# Substitutions in a nanobody against a DUF4174 domain-containing protein

The target was a DUF4174 domain-containing protein from *Aquiflexum balticum*.

Target sequence: MAILILFFCFSLFQSDMEKIILEDLKWKNRIVILFDDQADKKVFEFEHLEEDFKERKLVYFILGENFQSNSNFTFSPEYQKVLRSRYQILSSKNSWVLIGLDGGAKVKKEGDLDWEFILRTIDSMPMRQSEIRDGK

Starting nanobody, numbered sequentially along the chain: QVQLQESGGGLVQPGGSLRLSCAASGSVSSIVSTGWYRQDPGKGRELVALIRRSGTALYAGSVKGRFTISRDNAKNTVYLEMSSLKPEDTAVYYCNARVPSPSTYLDGFWGQGTQVTVSS

In silico complex, binder last:
Amino acid sequence: MAILILFFCFSLFQSDMEKIILEDLKWKNRIVILFDDQADKKVFEFEHLEEDFKERKLVYFILGENFQSNSNFTFSPEYQKVLRSRYQILSSKNSWVLIGLDGGAKVKKEGDLDWEFILRTIDSMPMRQSEIRDGK
Amino acid sequence: QVQLQESGGGLVQPGGSLRLSCAASGSVSSIVSTGWYRQDPGKGRELVALIRRSGTALYAGSVKGRFTISRDNAKNTVYLEMSSLKPEDTAVYYCNARVPSPSTYLDGFWGQGTQVTVSS
Repeated sequence: MAILILFFCFSLFQSDMEKIILEDLKWKNRIVILFDDQADKKVFEFEHLEEDFKERKLVYFILGENFQSNSNFTFSPEYQKVLRSRYQILSSKNSWVLIGLDGGAKVKKEGDLDWEFILRTIDSMPMRQSEIRDGK
Repeated sequence: QVQLQESGGGLVQPGGSLRLSCAASGSVSSIVSTGWYRQDPGKGRELVALIRRSGTALYAGSVKGRFTISRDNAKNTVYLEMSSLKPEDTAVYYCNARVPSPSTYLDGFWGQGTQVTVSS
């Protein structure tokens, strides 16, 4: 009985990415979602910003033919349709959304990710200002 | 938790071929993606190719059609087959693996690098 329980818990910690919905991240993470529907398979690389993302509790998701994230999380195919319906700007370009800690959409834009603008926008938010003061 | 050892670099003439290997050890069953990056002297690292656990492979535009990334799960090794090599491909090549962690974020692990030199 105890051996079986340990094996099950061990298997869960060694398994694939955790499927979530955005509500699971409310009051935990700021979220950026890029909707990338370009015909070419792209790989987005943001290694140089990794610490900037962590400092701001930021998790990003690239949704398109190729899923990418800096997190342990993924979305079901059905939930990705919900995200697209709610946040995607339909055009010939990519689009992205910034979602605050409160789960509210703060910015929706066409085009490629603008990390300088996104990080500055996060730093202007009252909750971010409070985190900086408290060393969180 | 994951250690990566690159090998297979060397000196080759333009138009030549090399195969790089990235052997992984440690918590290898947790790796969700493995990528090859390259770095010119004085510049940052750039992604060359990426292979996901699913087998999906992605390539930088500059190498598409010339390089192939693949994985041998029995050996826990990811390969980069490089053909039609150009002097512009000269760089130190690094392997990087991403794994889930107890935190929200994926952990990234790097190898030590292997030199590829394409020169006449």

All structures and binding effects described here were computed, and none was tested by experiment.

1. As far as binding the target went, p.Leu106Gln was predicted to be severely detrimental. In the starting binder, Leu106 of CDR3 lay against target Met17, Asn70 and Ser71 and shared a backbone-to-backbone hydrogen bond with Asn70. The glutamine variant could not be placed reliably on the target. Since glutamine offers the same backbone groups, the loss probably arose from putting a polar amide where a nonpolar side chain had fitted.

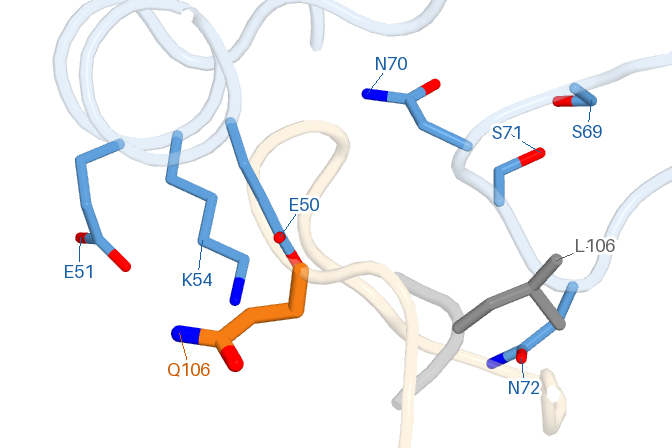
The p.Leu106Gln variant laid onto the earlier pose near target Asn70 and Ser71, with the old side chain gray, the new one orange and target residues blue. These views use one predicted model apiece and draw its polar contacts as dashes; the discussion ignores those that don't recur across predictions.

2. Had the binder taken on p.Tyr105Glu, the expected result would have been a large loss of binding. Tyr105, in CDR3, rested against target Lys54, Leu58, Val59 and Asn70 and hydrogen-bonded to the backbone of that leucine. With glutamate, no dependable binding arrangement emerged. A short, charged side chain was presumably a poor replacement for an aromatic ring on this partly hydrophobic surface, even with a lysine nearby.

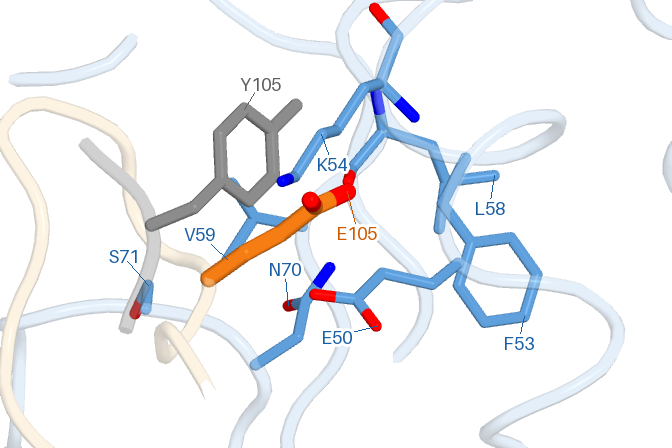
The p.Tyr105Glu variant laid onto the earlier pose beside target Lys54, Leu58, Val59 and Asn70.

3. Once p.Arg52Tyr was made, the modeled interaction remained about as strong as before. This CDR2 position exchanged a hydrogen bond to the backbone of target Phe67 for one to target Gln68, and binder Leu58 gained contact with target Asp40. One polar contact apparently compensated for the other, and the starting design was retained.

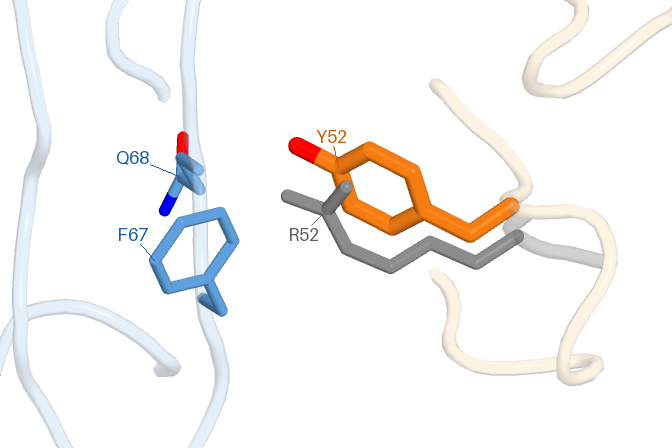
The p.Arg52Tyr substitution with target Phe67 and Gln68.

4. The combination of p.Leu58Ile, p.Ser103Ala and p.Tyr105Phe reduced predicted binding relative to the starting design. Binder Leu58, in CDR2, had touched target Lys41, Val43 and Asn66, while the backbone of CDR3 Ser103 had hydrogen-bonded to target Asn72. The variant's position on the target was uncertain. Phenylalanine lacks the hydroxyl that probably linked binder Tyr105 to the target backbone, but that effect could not be separated from the other substitutions.

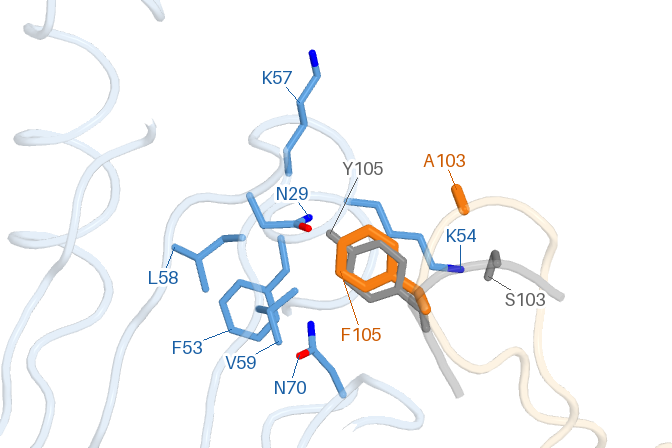
The p.Tyr105Phe and p.Ser103Ala substitutions near target Asn29, Lys54, Leu58 and Val59.

5. For target binding, p.Arg98Lys, p.Thr104Asn and p.Gly108Arg, all in CDR3, were together predicted to be beneficial. Binder Arg98 had formed a salt bridge with target Glu50, whereas lysine paired with target Glu45. Binder Arg108, replacing a glycine with no lasting contact, bridged both glutamates and lay against target Glu47. Binder Asn104 kept the backbone pairing with target Asn72 and the contact with target Phe73, although other hydrogen bonds to Asn72 from binder positions 103 and 104 disappeared. Binder Pro100 also settled against target Ser15, Asp16 and Met17. Added positive charge facing an acidic patch was a plausible explanation, though no substitution was tested alone. This variant became the best design so far.

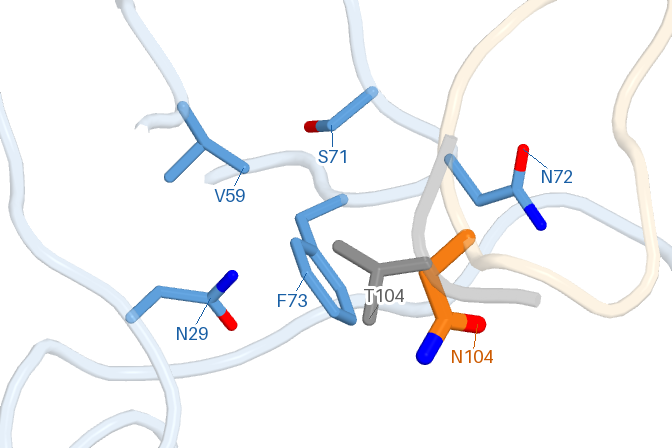
The p.Thr104Asn substitution beside target Asn72 and Phe73.

6. Adopting p.Pro100Leu and p.Arg108Lys would have brought a large predicted loss of binding against this new best design. Binder Leu100 touched target Asn72 but gave up proline's contacts with target Ser15, Asp16 and Met17. Binder Lys108 kept only the salt bridge to target Glu50. The nanobody shifted, losing hydrogen bonds from its framework Tyr37 to target Glu45 and from its Ser101 backbone to target Ser15 and Asn72. A new salt bridge between binder Asp107 and target Lys54 did not compensate. Proline's rigidity, arginine's broad charged group or both may have mattered.

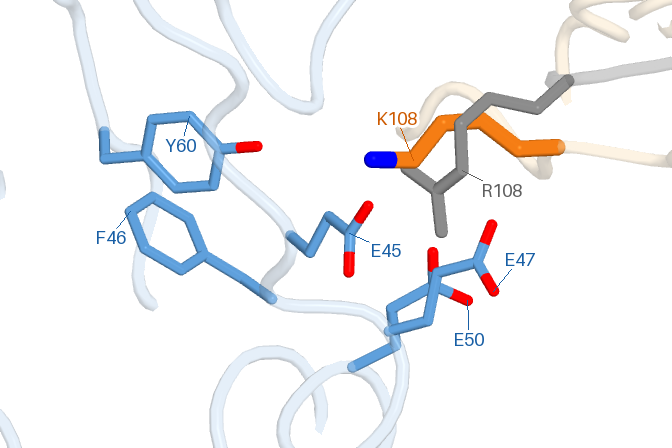
The p.Arg108Lys substitution with target Glu45, Glu47 and Glu50.

7. With p.Asn104Thr and p.Leu106Ile in place, the modeled interaction was undermined. The hydrogen bonds from binder positions 103 and 104 to target Asn72 returned, and isoleucine preserved leucine's contacts with target Asn70 and Ser71. However, binder Pro100 parted from target Ser15 and Met17, and binder Ser101 lost its bond to Ser15. The cost thus seemed to fall elsewhere in the loop.

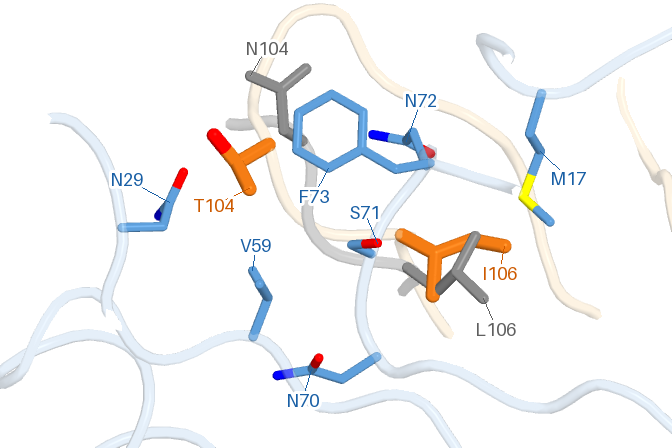
The p.Leu106Ile and p.Asn104Thr substitutions near target Met17 and Asn70 through Phe73.

8. What p.Leu106Gly did to predicted binding, relative to the best design so far, was reduce it sharply. It removed the side chain that had rested on target Asn70 and Ser71, and no trustworthy complex was obtained. Glycine's flexibility may also have loosened the backbone pairing with Asn70.

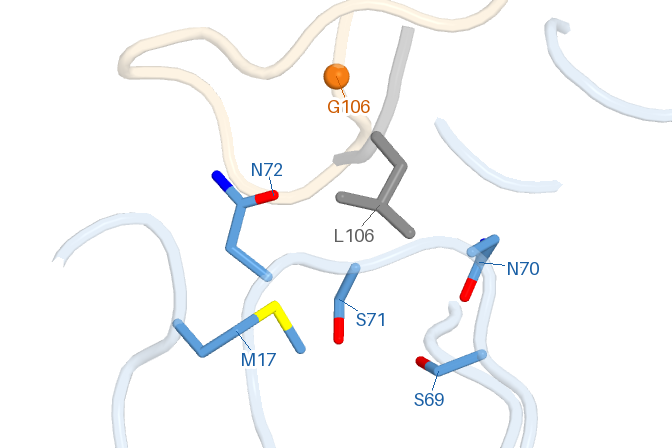
The p.Leu106Gly substitution with target Met17, Asn70 and Ser71.

9. In terms of binding, p.Pro100Lys, p.Asn104Pro and p.Arg108Ser were jointly computed to be detrimental. Binder Lys100 only grazed target Ser15, Asp16 and Asn72, and binder Ser108 offered a hydrogen bond to target Glu47 in place of arginine's salt bridges. Binder Pro104 still engaged target Asn72 and Phe73. The nanobody moved, and its Tyr37 and Ser101 again lost their hydrogen bonds, although its Tyr105 gained one to target Asn29. The resemblance to variant 6 suggested that positions 100 and 108 were involved, without isolating either.

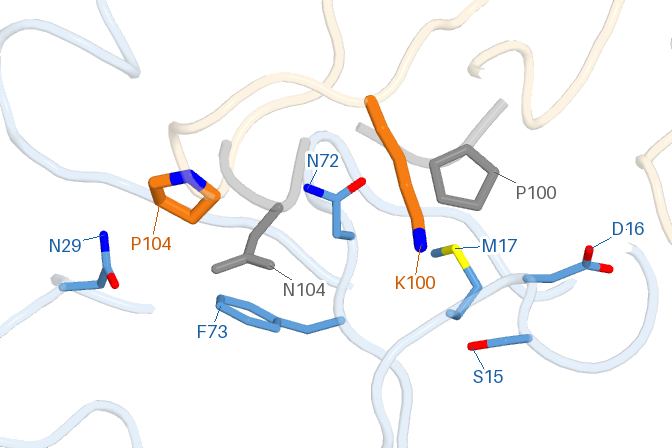
The p.Asn104Pro and p.Pro100Lys substitutions near target Ser15, Asp16, Asn72 and Phe73.

10. Had the binder acquired p.Arg53Ser and p.Leu106Val, a severe loss of binding would have been expected. Arg53, in CDR2, had formed a salt bridge with target Asp16, which neutral serine cannot reproduce. Valine, shorter than leucine and branched nearer the backbone, may have fitted target Asn70 and Ser71 less well. The variant had no well-defined placement, and either change could have been responsible.

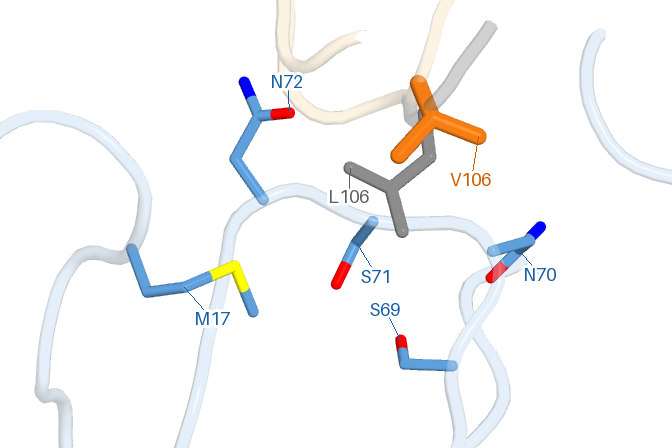
The p.Leu106Val substitution beside target Met17, Asn70 and Ser71.

11. After p.Ser30Thr and p.Pro102Ser were introduced, the predicted interaction was weakened. Ser30, in CDR1, had hydrogen-bonded to target Gln14, and Pro102, in CDR3, had brushed target Ser15. Neither replacement held a persistent contact. Binder Pro100 also withdrew from target Ser15, Asp16 and Met17, while binder Asp107 paired with target Lys54. Removing a proline may have relaxed a useful loop shape, although the CDR1 change could equally have contributed.

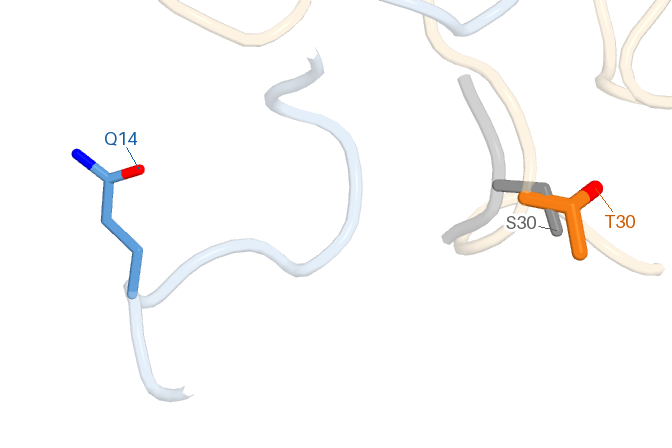
The p.Ser30Thr substitution with target Gln14.

12. The effect of p.Val32Leu, relative to the best design so far, was to reduce computed binding. Both side chains at this CDR1 position touched target Met17, but the hydrogen bond from the binder's Ser101 backbone to target Ser15 disappeared. The bulkier leucine may have disturbed the neighboring fit.

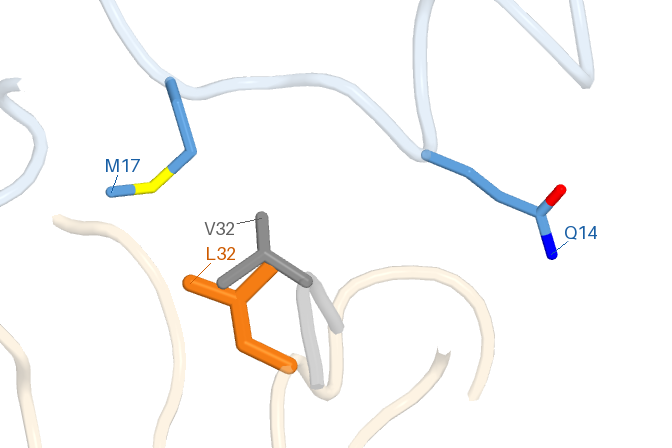
The p.Val32Leu substitution near target Gln14 and Met17.

13. Where binding was concerned, p.Val99Ala was predicted to be beneficial. Neither valine nor alanine at this CDR3 position touched the target consistently, so direct contacts did not explain the gain. The substitution was carried forward into the best design so far.

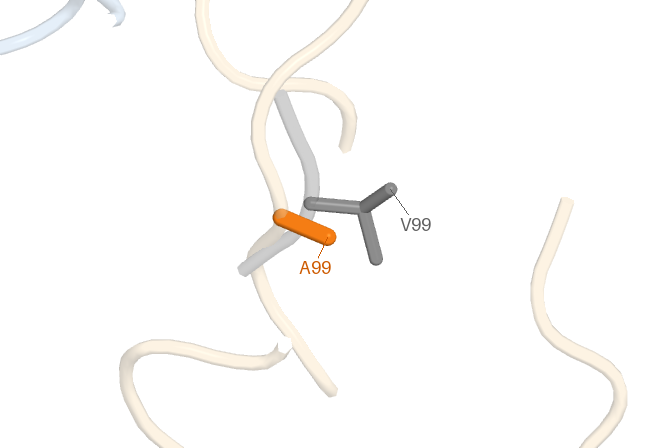
The p.Val99Ala substitution, with no target residue close enough to be drawn.

14. Taking on p.Leu50Phe and p.Ser101Met would have caused a large loss of modeled binding. Phe50, in CDR2, reached target Val43, where leucine had made no regular contact. In CDR3, Met101 lost serine's backbone hydrogen bond to target Asn72, and Pro100 separated from target Asp16 and Met17. Binder Asp107 once more paired with target Lys54. Disturbance of CDR3 appeared to outweigh the new contacts, whichever larger side chain caused it.

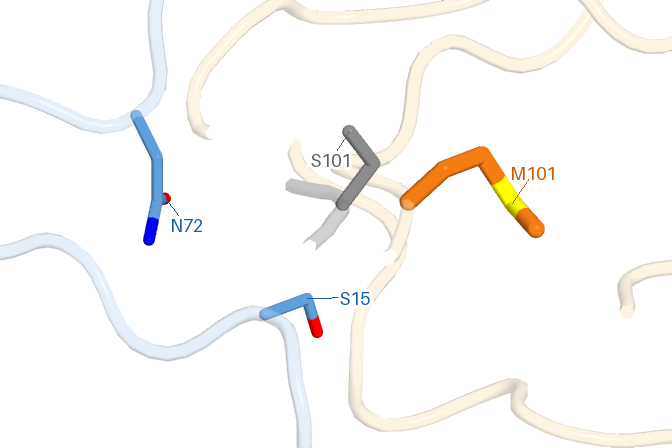
The p.Ser101Met substitution with target Ser15 and Asn72.

15. Once p.Pro102Tyr and p.Tyr105Leu were made, the computed interaction was weaker. Binder Tyr102 lost proline's light contact with target Ser15. Binder Leu105 lay against target Phe53, Lys54, Val59 and Asn70, but neither touched nor hydrogen-bonded to target Leu58. The nanobody repositioned, gaining hydrogen bonds to target Asp16 and Asn29, while its Val32 left target Met17 and its Pro100 left target Ser15 and Asp16. Hydrophobic bulk alone may have been insufficient at position 105, though the missing proline was an alternative explanation.

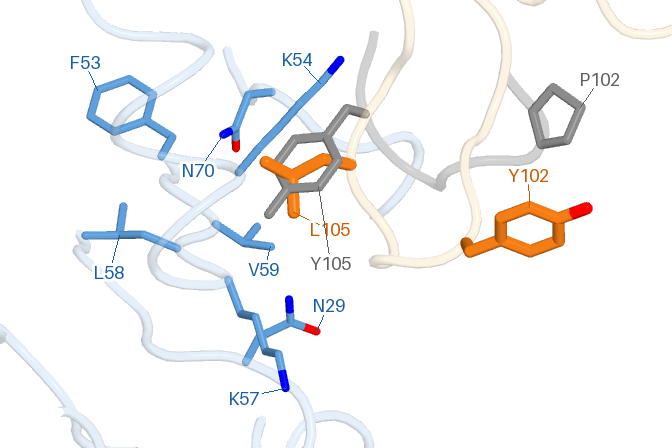
The p.Tyr105Leu and p.Pro102Tyr substitutions near target Phe53, Lys54, Leu58 and Val59.

16. When the binder took on p.Tyr59Glu and p.Asp107Glu, the predicted result was an improvement in binding. Neither position 59, in CDR2, nor position 107, in CDR3, held a stable target contact before or after. Elsewhere, binder Leu47 and Leu50 closed against target Glu45, and binder Leu58 met target Lys42. The benefit therefore seemed indirect and could not be assigned to either glutamate. Both were kept.

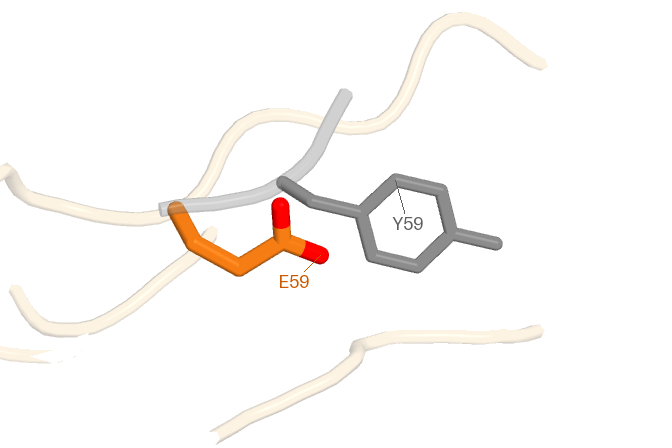
The p.Tyr59Glu substitution, with no target residue near enough to be shown.

The best design overall carried p.Tyr59Glu, p.Arg98Lys, p.Val99Ala, p.Thr104Asn, p.Asp107Glu and p.Gly108Arg. Its interface was modeled with confidence, and it was predicted to bind far better than the starting nanobody.

Final sequence: QVQLQESGGGLVQPGGSLRLSCAASGSVSSIVSTGWYRQDPGKGRELVALIRRSGTALEAGSVKGRFTISRDNAKNTVYLEMSSLKPEDTAVYYCNAKAPSPSNYLERFWGQGTQVTVSS

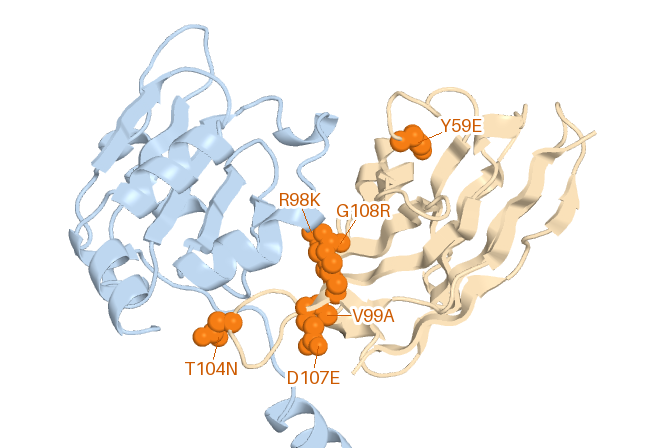
The whole final complex, with the target pale blue, the binder pale orange and side chains that differ from the start as orange spheres.

The predictions favored a binder whose CDR3 carried the interface, pairing its backbone with target Asn70 and Asn72. Binder position 105 was best served by tyrosine, which combined aromatic packing with a hydrogen bond, and position 106 by leucine. Binder Lys98 and Arg108 complemented the acidic patch of target Glu45, Glu47 and Glu50, supported by framework Tyr37 and Trp110. Proline at binder position 100 covered target Ser15 through Met17, and the favored designs kept Val32, Ser101 and Pro102 alongside it. Binder Leu47, Leu50 and Leu58 supplied packing between target Lys41 and Glu45. Alanine at binder position 99 and the glutamate pair at 59 and 107 were favored without lasting target contacts.

The predictions argued against glutamate at binder position 105, glutamine or glycine at 106 and the larger leucine at 32. Even conservative replacements at 105, 106 and 108 warranted caution, although they were tried only alongside other substitutions. Changes that loosened binder Pro100 from the target were also best avoided, since every such variant had weaker predicted binding despite new contacts elsewhere.